Study Guide: An Antibody Fv Against a Stage 0 Sporulation Protein A Homolog

How can one antibody surface satisfy acidic side chains, exposed aromatic rings and open backbone, all in the same small patch? That is the problem posed by this site on the stage 0 sporulation protein A homolog from Eubacteriales. Every structure and outcome below is computed, not measured in a laboratory.

Target sequence: MFNIVICDDEIALIKDLKELLNRYAADTGREFCLFEFHDGIELLENYQPDFDLIFLDIKMEKLGGLKTAEEIRKTDSTVGLFFLTSLSQYVWKGYEYGAINYLLKPMKYGRLKMELDRFFSRYQGREEP

Starting antibody Fv, heavy chain (HC) and light chain (LC): VH: EVQLVESGGGLVQPGGSLRLSCAASGFTLGNYTTHWVRQAPGKGLEWVASIKSSLRKISYADSVKGRFTISADTSKNTAYLQMNSLRAEDTAVYYCARYEPSENLKKPSIGFVYWGQGTLVTVSS VL: DIQMTQSPSSLSASVGDRVTITCRASQSVYNSLAWYQQKPGKAPKLLIYSASSLQSGVPSRFSGSRSGTDFTLTISSLQPEDFATYYCQQNTSASRTFGQGTKVEIK

Predicted starting complex, target first:
């Protein structure tokens, strides 16, 4: 079971991404627990280390995604981060905060599936000591 | 009923090795993050290591990195702590514990609700 | 690792007293702070989670609060069964560090 966070101030985009994630879960037989946050402050105030993957919008009111990721990395260096943006030039900034990848809005299932397959392959390939 | 039972403690020489077990019952171990927490005699609690075996997500305290290895066998519903290059300061009661995440988005971080009884490791010449 | 600094290291109080224990984090842990009670020879027992939420089965005389990186456990009216050592613990990072503990002795 994977604890997946969606942090975006646009409720319609959260809803769309949840539908795509639920479709991916059904297609792959994975179990997800989905958490929703509407800004970076809300995510940080409710943060838990058992979050496994975070979809984080770059442009949010109050606290944007890049600053939110900076705060997360002070305490959690292992959680997966996917930045969500309408603008492709933010890809290099995602790398600075240890993001796994960077995803353009609006999200299409094929693109999401490809990136999630790559993400879960990385964890499956990790050696248990 | 959720239970955790540690075993494998005992007396060992400095530089020696020991393997602790944490047998889980009443839940599937791989669905949770399992932790080892130790307490030296008369001292406070010290977090040691954690594993979420479904993700192979492993973390260690700085004091044990490179010497201790945490693992799990999901077919036996058991977590392990392999302790190598043991030192006198590793003498402690070793607890295993299950971290409790909350499904309540307002209060998502709970803590360690379920603990084992502990197993004593003594590192002495 | 996030350093958790508890104070005092020990205290003595009478039954019925209001007892306050503090814990400071070396960096922001937001609300992801737990308090535990431990009696000799026993595993710790969770009292407070998310800084201020009372765990099921814990008496209402226990409460927690947060101000920035400073956290407080309060026992409003100390009872004989509250003689124990208390620990704070951050749960923001995977390395779930504990404070040093506060021993509460009843006079």
């Amino acid at each position: 079971m994977f604890n997946i966070v969606i942090c975006d101030d646009e409720i319609a985009l959260i809803k769309d991404l949840k539908e795509l994630l639920n479709r991916y879960a059904a297609d792959t037989g994975r179990e997800f627990c989905l958490f929703e946050f509407h800004d970076g402050i809300e995510l940080l105030e409710n943060y838990q280390p058992d979050f496994d993957l975070i979809f984080l919008d770059i442009k949010m009111e109050k606290l944007g995604g890049l600053k939110t990721a900076e705060e997360i990395r002070k305490t959690d260096s292992t959680v997966g981060l996917f930045f969500l943006t309408s603008l492709s030039q933010y890809v290099w900034k995602g790398y600075e905060y240890g993001a796994i990848n960077y995803l353009l809005k609006p999200m299409k299932y094929g693109r999401l599936k490809m990136e999630l397959d790559r993400f879960f392959s990385r964890y499956q390939g990790r050696e248990e000591p | 009923e959720v239970q955790l039972v540690e075993s494998g403690g005992g007396l060992v020489q400095p530089g020696g090795s020991l393997r602790l077990s944490c047998a889980a019952s009443g839940f599937t171990l791989g669905n949770y993050t399992t932790h080892w927490v130790r307490q030296a005699p008369g001292k406070g609690l010290e977090w040691v290591a954690s594993i979420k075996s479904s993700l192979r997500k492993i973390s260690y305290a700085d004091s044990v990195k490179g010497r201790f290895t945490i693992s799990a066998d999901t077919s036996k519903n058991t977590a392990y702590l392999q302790m190598n290059s043991l030192r006198a300061e590793d003498t402690a009661v070793y607890y295993c514990a299950r971290y409790e995440p909350s499904e309540n988005l307002k209060k998502p971080s709970i803590g360690f609700v379920y603990w084992g009884q502990g197993t004593l490791v003594t590192v002495s010449s | 690792d996030i350093q958790m600094t508890q104070s005092p290291s020990s205290l003595s109080a009478s039954v019925g007293d209001r007892v306050t224990i503090t814990c400071r984090a070396s960096q922001s842990v937001y609300n992801s702070l737990a308090w535990y009670q431990q009696k000799p020879g026993k595993a710790p027992k969770l009292l407070i989670y998310s800084a201020s939420s009372l765990q099921s089965g814990v008496p209402s005389r226990f409460s927690g609060s947060r101000s920035g990186t400073d956290f407080t456990l309060t026992i409003s009216s100390l009872q004989p069964e509250d003689f124990a050592t208390y620990y704070c613990q951050q749960n923001t990072s995977a390395s779930r560090t504990f404070g040093q503990g506060t021993k509460v002795e009843i006079k």

Residues are numbered sequentially along each chain. The target site includes acidic D50 and D52, nonpolar F2 and F35, the chain end at M1, and a helix carrying L44, E45 and N46. In the starting model, HC K52 and K57 form salt bridges with target D52, and LC R96 forms one with target D50. HC L105 packs against target F35, and LC Y30 lies over target L44 and E45. Each mutant below is compared with the baseline, the best design so far.

1. Determine whether the HC Y99N mutant retains, exceeds, or falls short of the predicted binding of the baseline. Prediction: it exceeds it, and becomes the new baseline. Position 99 is in CDR-H3. Y99 packs against target D50, whereas N99 hydrogen-bonds to it. A likely reason is that a small polar side chain suits an acidic partner better than a large aromatic ring does.

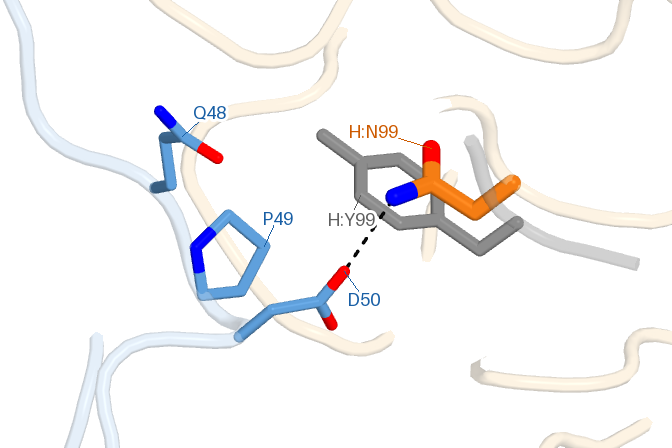
Close-up of HC Y99N with target Q48, P49 and D50; the old side chain is gray, the new one orange and the target's residues blue. Dashes in these pictures mark polar contacts in a single prediction; the text follows the consensus of the predictions, so the two can differ.

2. What is the expected affinity change for the mutant carrying HC S109N and LC R96L? Prediction: a large decrease; the baseline stays. S109, in CDR-H3, packs on target Q48. R96, in CDR-L3, packs on target P49 and forms a salt bridge with target D50. The model finds no placement of the mutant that it trusts, so the new contacts cannot be read. Leucine has no charge to offer D50, which may contribute, but the substitutions are not separated.

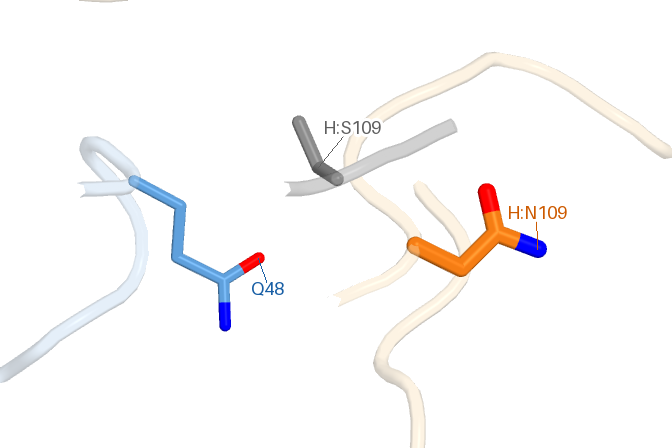
Close-up of HC S109N with target Q48.

3. Evaluate the mutant carrying HC R56P and HC P108G: better binder, worse binder, or equivalent? Prediction: equivalent; the baseline stays. In CDR-H2, R56 packs on target R126 and E127 and hydrogen-bonds to the backbone of R126; P56 only grazes target Y123 and R126. In CDR-H3, P108 packs on target N46, while G108 makes only light contact there. The backbone of HC K106 also loses a hydrogen bond to target N46. Contacts alone would suggest a loss, so they do not explain this result; perhaps these ones count for little.

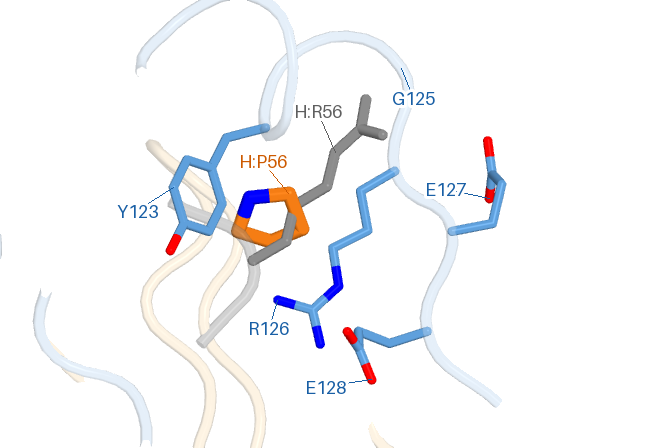
Close-up of HC R56P with target Y123, G125, R126, E127 and E128.

4. Would HC N31Y together with HC R56V help or hurt the predicted interaction with the target? Prediction: hurt; the baseline stays. N31, in CDR-H1, lightly touches target M1, and Y31 does little more, brushing target M1 and E31. V56 gives up the R56 hydrogen bond and keeps only slight contact with target R126. The backbone hydrogen bond from HC K106 to target N46 disappears too. Similar losses around R56 and K106 carry no predicted cost in mutant 3, so suspicion leans toward N31Y, but the contacts do not settle it.

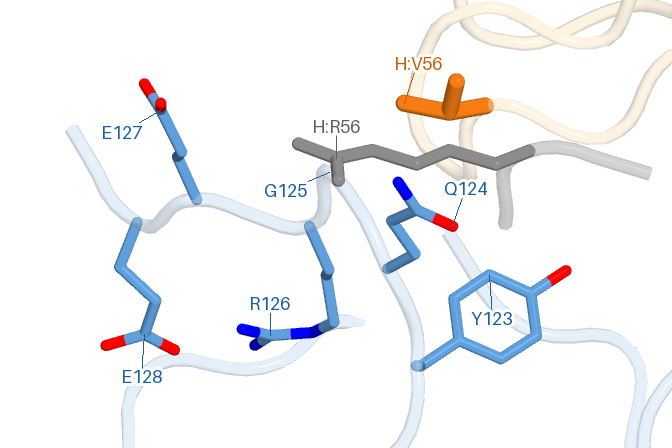
Close-up of HC R56V with target Y123, Q124, G125, R126, E127 and E128.

5. How would HC L55M and HC P101I together change the binder's engagement with the target? Prediction: they strengthen it, and the double mutant becomes the new baseline. In CDR-H2, L55 packs on target F2 and D52; M55 keeps both and adds target F119 and Y123. In CDR-H3, P101 has no stable partner, while I101 packs on target N3 and F35. HC E103 also settles against target C33. Nonpolar side chains probably suit these aromatic neighbors, though the gain cannot be assigned to either substitution.

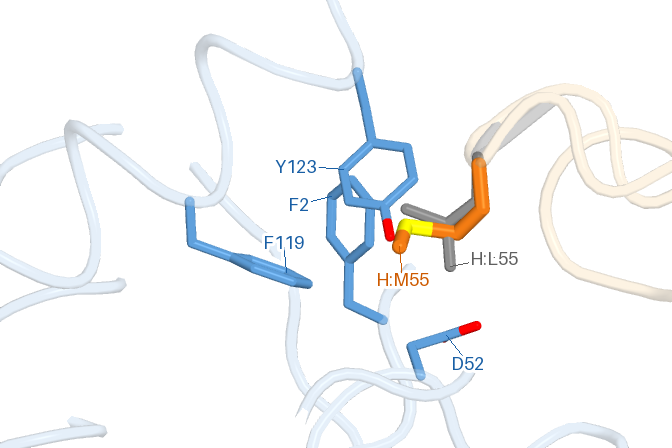
Close-up of HC L55M with target F2, D52, F119 and Y123.

6. Does the HC E103K mutant retain, exceed, or fall short of the baseline's predicted binding? Prediction: it retains it, and the baseline stays. This CDR-H3 side chain packs on target C33 before and after. Nearby, HC I101 trades target N3 for F51, and HC K57 loses its hydrogen bond to the backbone of target P49. Since reversing the charge changes so little, charge at position 103 probably matters little.

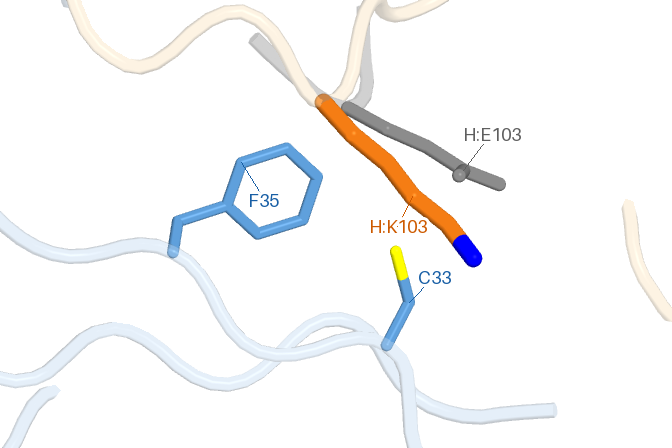
Close-up of HC E103K with target C33 and F35.

7. What affinity change is expected for the mutant carrying HC S102D and HC S109R? Prediction: a decrease; the baseline stays. Both positions are in CDR-H3. S102 brushes target F35 and S109 brushes target Y47 and Q48; neither D102 nor R109 holds a stable contact. HC P108 gains packing on target F51, while HC I101 loses target N3. One plausible reason is that both new charges lack a partner on the target, though which one matters more is unknown.

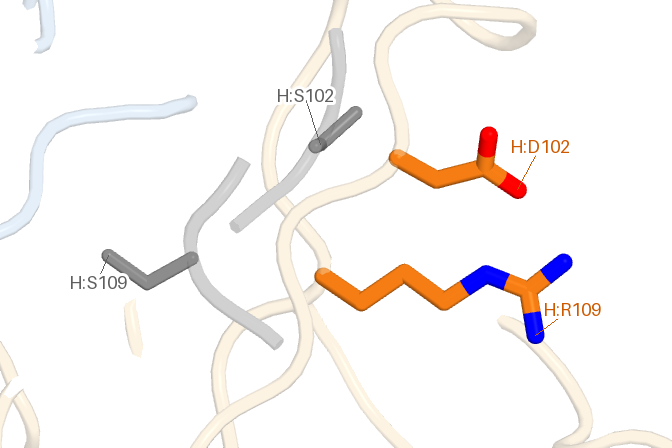
Close-up of HC S109R and HC S102D, with the old binder laid onto the new pose; no target residue is close enough to be drawn.

8. Evaluate HC S54Q with LC Y30R: better binder, worse binder, or equivalent? Prediction: equivalent; the baseline stays. In CDR-H2, S54 lightly touches target M1 and F2, while Q54 hydrogen-bonds to the backbone of M1. In CDR-L1, Y30 packs on target L44 and E45 and hydrogen-bonds to target E71; R30 keeps the packing and forms salt bridges with E45 and E71. Elsewhere, LC T92 loses its packing on target T75, and LC R96 its packing on target P49. These losses may offset the new polar contacts.

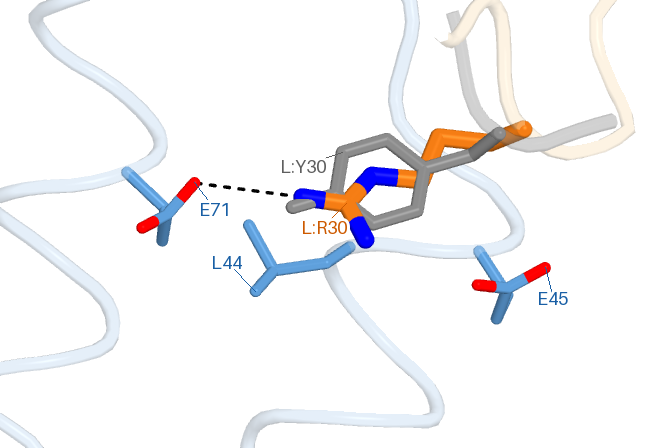
Close-up of LC Y30R with target L44, E45 and E71.

9. Would HC K106P and LC T92F together help or hurt the predicted interaction? Prediction: help, and this double mutant becomes the new baseline. In CDR-H3, K106 barely meets target N46, while P106 packs on it. In CDR-L3, T92 packs on target T75, and F92 covers target Y47 as well. HC K107 now hydrogen-bonds to the backbone of target L34 and packs on target F35, while HC I101 loses target N3 and HC E103 loses target C33. Phenylalanine's larger nonpolar surface may help beside Y47, but the pair's benefit remains shared.

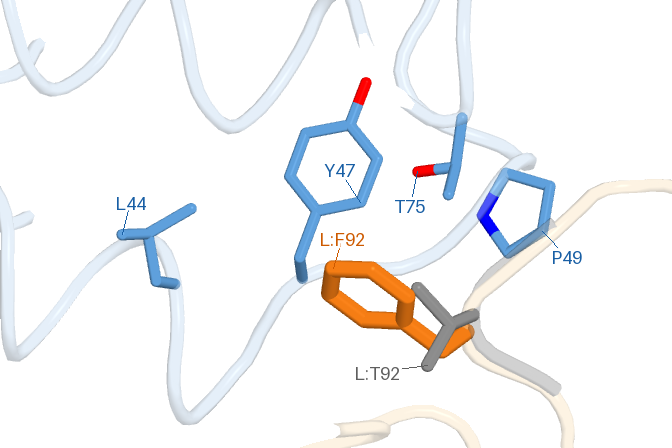
Close-up of LC T92F with target L44, Y47, P49 and T75.

10. How would HC R56G and HC N99Y together change the binder's engagement with the target? Prediction: they weaken it; the baseline stays. G56 loses the packing of R56 on target R126. Y99 replaces a hydrogen bond to target D50 with packing. HC K107 loses its contacts with target L34 and F35 and its backbone hydrogen bond to target Q48, despite new packing by HC I101 on target F51, E103 on C33 and P108 on F35. The result agrees with mutant 1, where asparagine suits D50 better than tyrosine, but R56G may also contribute.

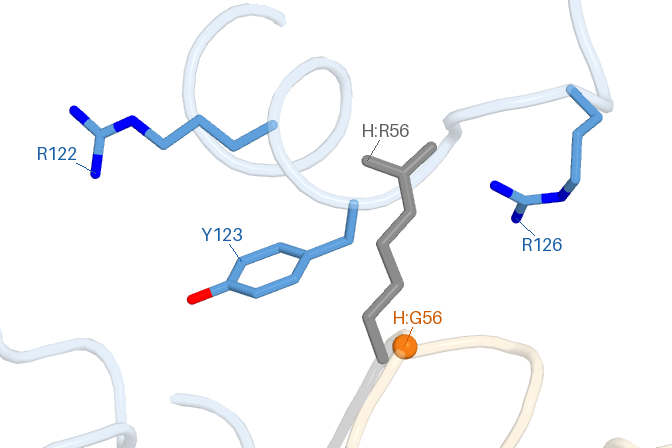
Close-up of HC R56G with target R122, Y123 and R126.

11. Determine whether the mutant carrying HC K52Y and HC I101R retains, exceeds, or falls short of the baseline's predicted binding. Prediction: it falls short, and the baseline stays. In CDR-H2, K52 hydrogen-bonds to the backbone of target M1 and forms a salt bridge with target D52; Y52 packs on target P49 and D50 instead. I101 packs on target F35, but R101 only brushes target M1. The whole pose shifts, and HC M55 leaves target F2 and D52. Tyrosine cannot replace lysine's positive charge opposite D52, a likely part of the loss.

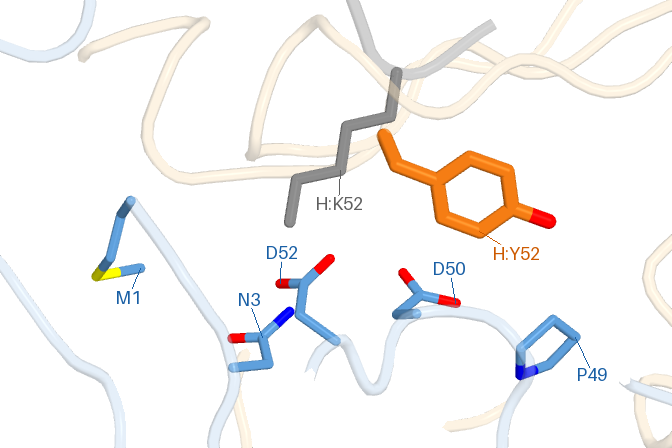
Close-up of HC K52Y with target M1, N3, P49, D50 and D52.

12. What is the expected affinity change for the mutant carrying HC I101R and LC S93E? Prediction: a large decrease; the baseline stays. R101 leaves target F35 and packs on target M1. In CDR-L3, E93 touches target P49 and T75 as lightly as S93 does. HC K107 loses its contacts with target L34, F35 and Q48, while HC P108 gains F35. A charged arginine is probably a poor substitute for nonpolar isoleucine beside F35, but a role for E93 cannot be excluded.

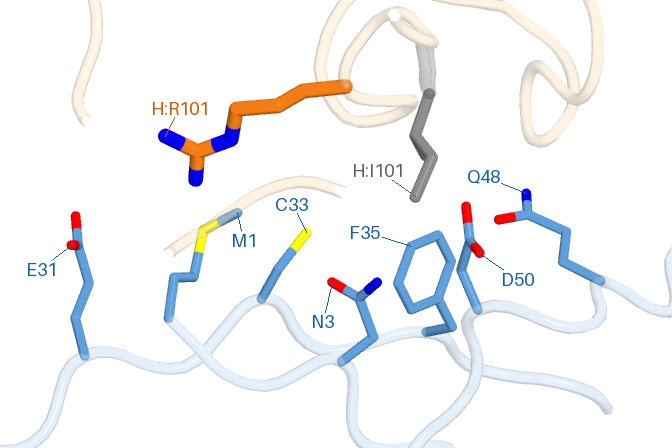
Close-up of HC I101R with target M1, N3, E31, C33, F35, Q48 and D50.

13. Evaluate HC S54G with HC S109P: better binder, worse binder, or equivalent? Prediction: equivalent; the baseline stays. S54 lightly touches target F2 and Y123, and G54 only target E127. S109 packs on target Q48, while P109 has no stable contact. HC K52 loses its hydrogen bond to the backbone of target M1, and HC K107 loses target L34 and F35. In return, HC I101 packs on target N3 and HC I110 on Q48. That replacement contact at Q48 may help to balance the losses.

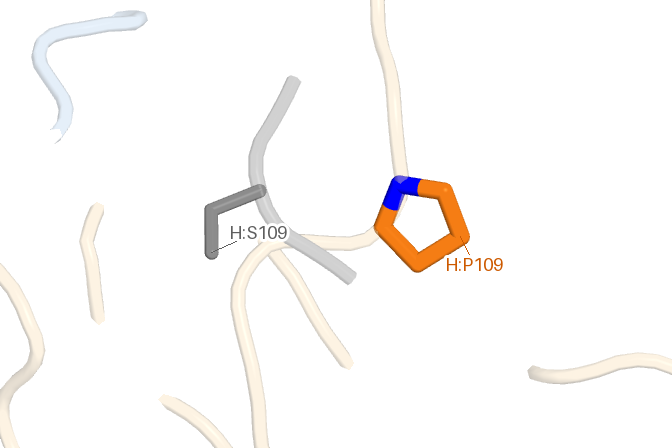
Close-up of HC S109P, with the old binder laid onto the new pose; no target residue is close enough to be drawn.

14. Would HC P106F and LC S93N together help or hurt the predicted interaction? Prediction: hurt, and badly; the baseline stays. P106 packs on target N46, whereas F106 only skims target E42 and N46. N93 keeps the same light contact with target P49 and T75 as S93. HC K107 again loses target L34, F35 and Q48, while HC P108 gains F35. A large aromatic ring probably gains little beside polar N46 and charged E42, though the substitutions are not tested apart.

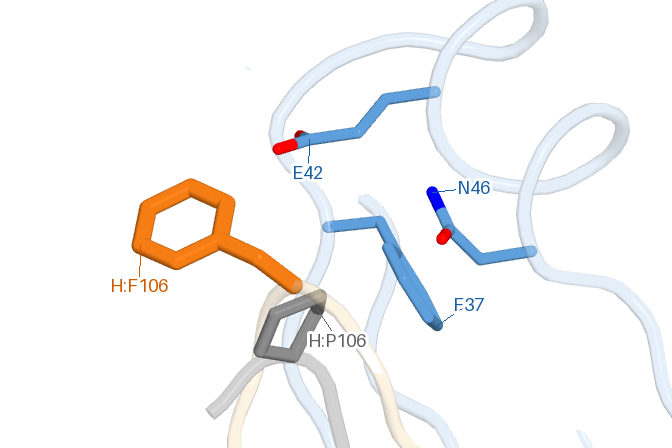
Close-up of HC P106F with target F37, E42 and N46.

The best design overall is the mutant from question 9, which carries HC Y99N, L55M, P101I and K106P with LC T92F. It is predicted to bind far better than the starting design, with a confidently modelled interface.

Final design, HC and LC: VH: EVQLVESGGGLVQPGGSLRLSCAASGFTLGNYTTHWVRQAPGKGLEWVASIKSSMRKISYADSVKGRFTISADTSKNTAYLQMNSLRAEDTAVYYCARNEISENLPKPSIGFVYWGQGTLVTVSS VL: DIQMTQSPSSLSASVGDRVTITCRASQSVYNSLAWYQQKPGKAPKLLIYSASSLQSGVPSRFSGSRSGTDFTLTISSLQPEDFATYYCQQNFSASRTFGQGTKVEIK

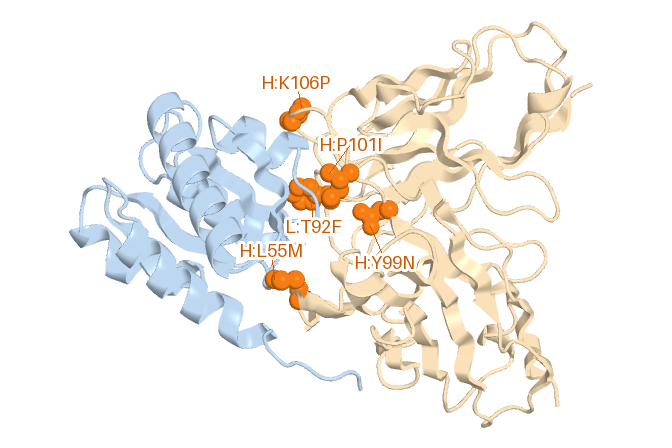
The whole final complex, with the target pale blue, the binder pale orange, and the side chains that differ from the start shown as orange spheres.

What does this target want from a binder? Around acidic D50 and D52, the predictions favor a small polar side chain at HC 99 and positive charge at HC 52, HC 57 and LC 96. The case for asparagine at HC 99 is the clearest, since Y99N is tested alone. The case for HC 52 and LC 96 rests on paired substitutions, and that for HC 57 on its modelled contacts only.

Near F2, F35, F119 and Y123, the predictions favor nonpolar side chains: methionine at HC 55 and isoleucine at HC 101. Arginine at HC 101 is best avoided, since both mutants carrying it are predicted to be weaker, though each has a second substitution. Compact proline at HC 106 and aromatic phenylalanine at LC 92 arrive together in the best design; phenylalanine at HC 106 looks unfavorable.

Some positions appear tolerant. HC 103 accepts either charge, and HC 54 and LC 30 vary without a clear predicted cost. HC 56 is ambiguous: proline is tolerated there, while valine and glycine appear only in weaker pairs. HC 109 tolerates proline in one pair, but asparagine and arginine occur in weaker ones. The safest course is to protect the charged and nonpolar anchors first, and to explore the tolerant positions one substitution at a time.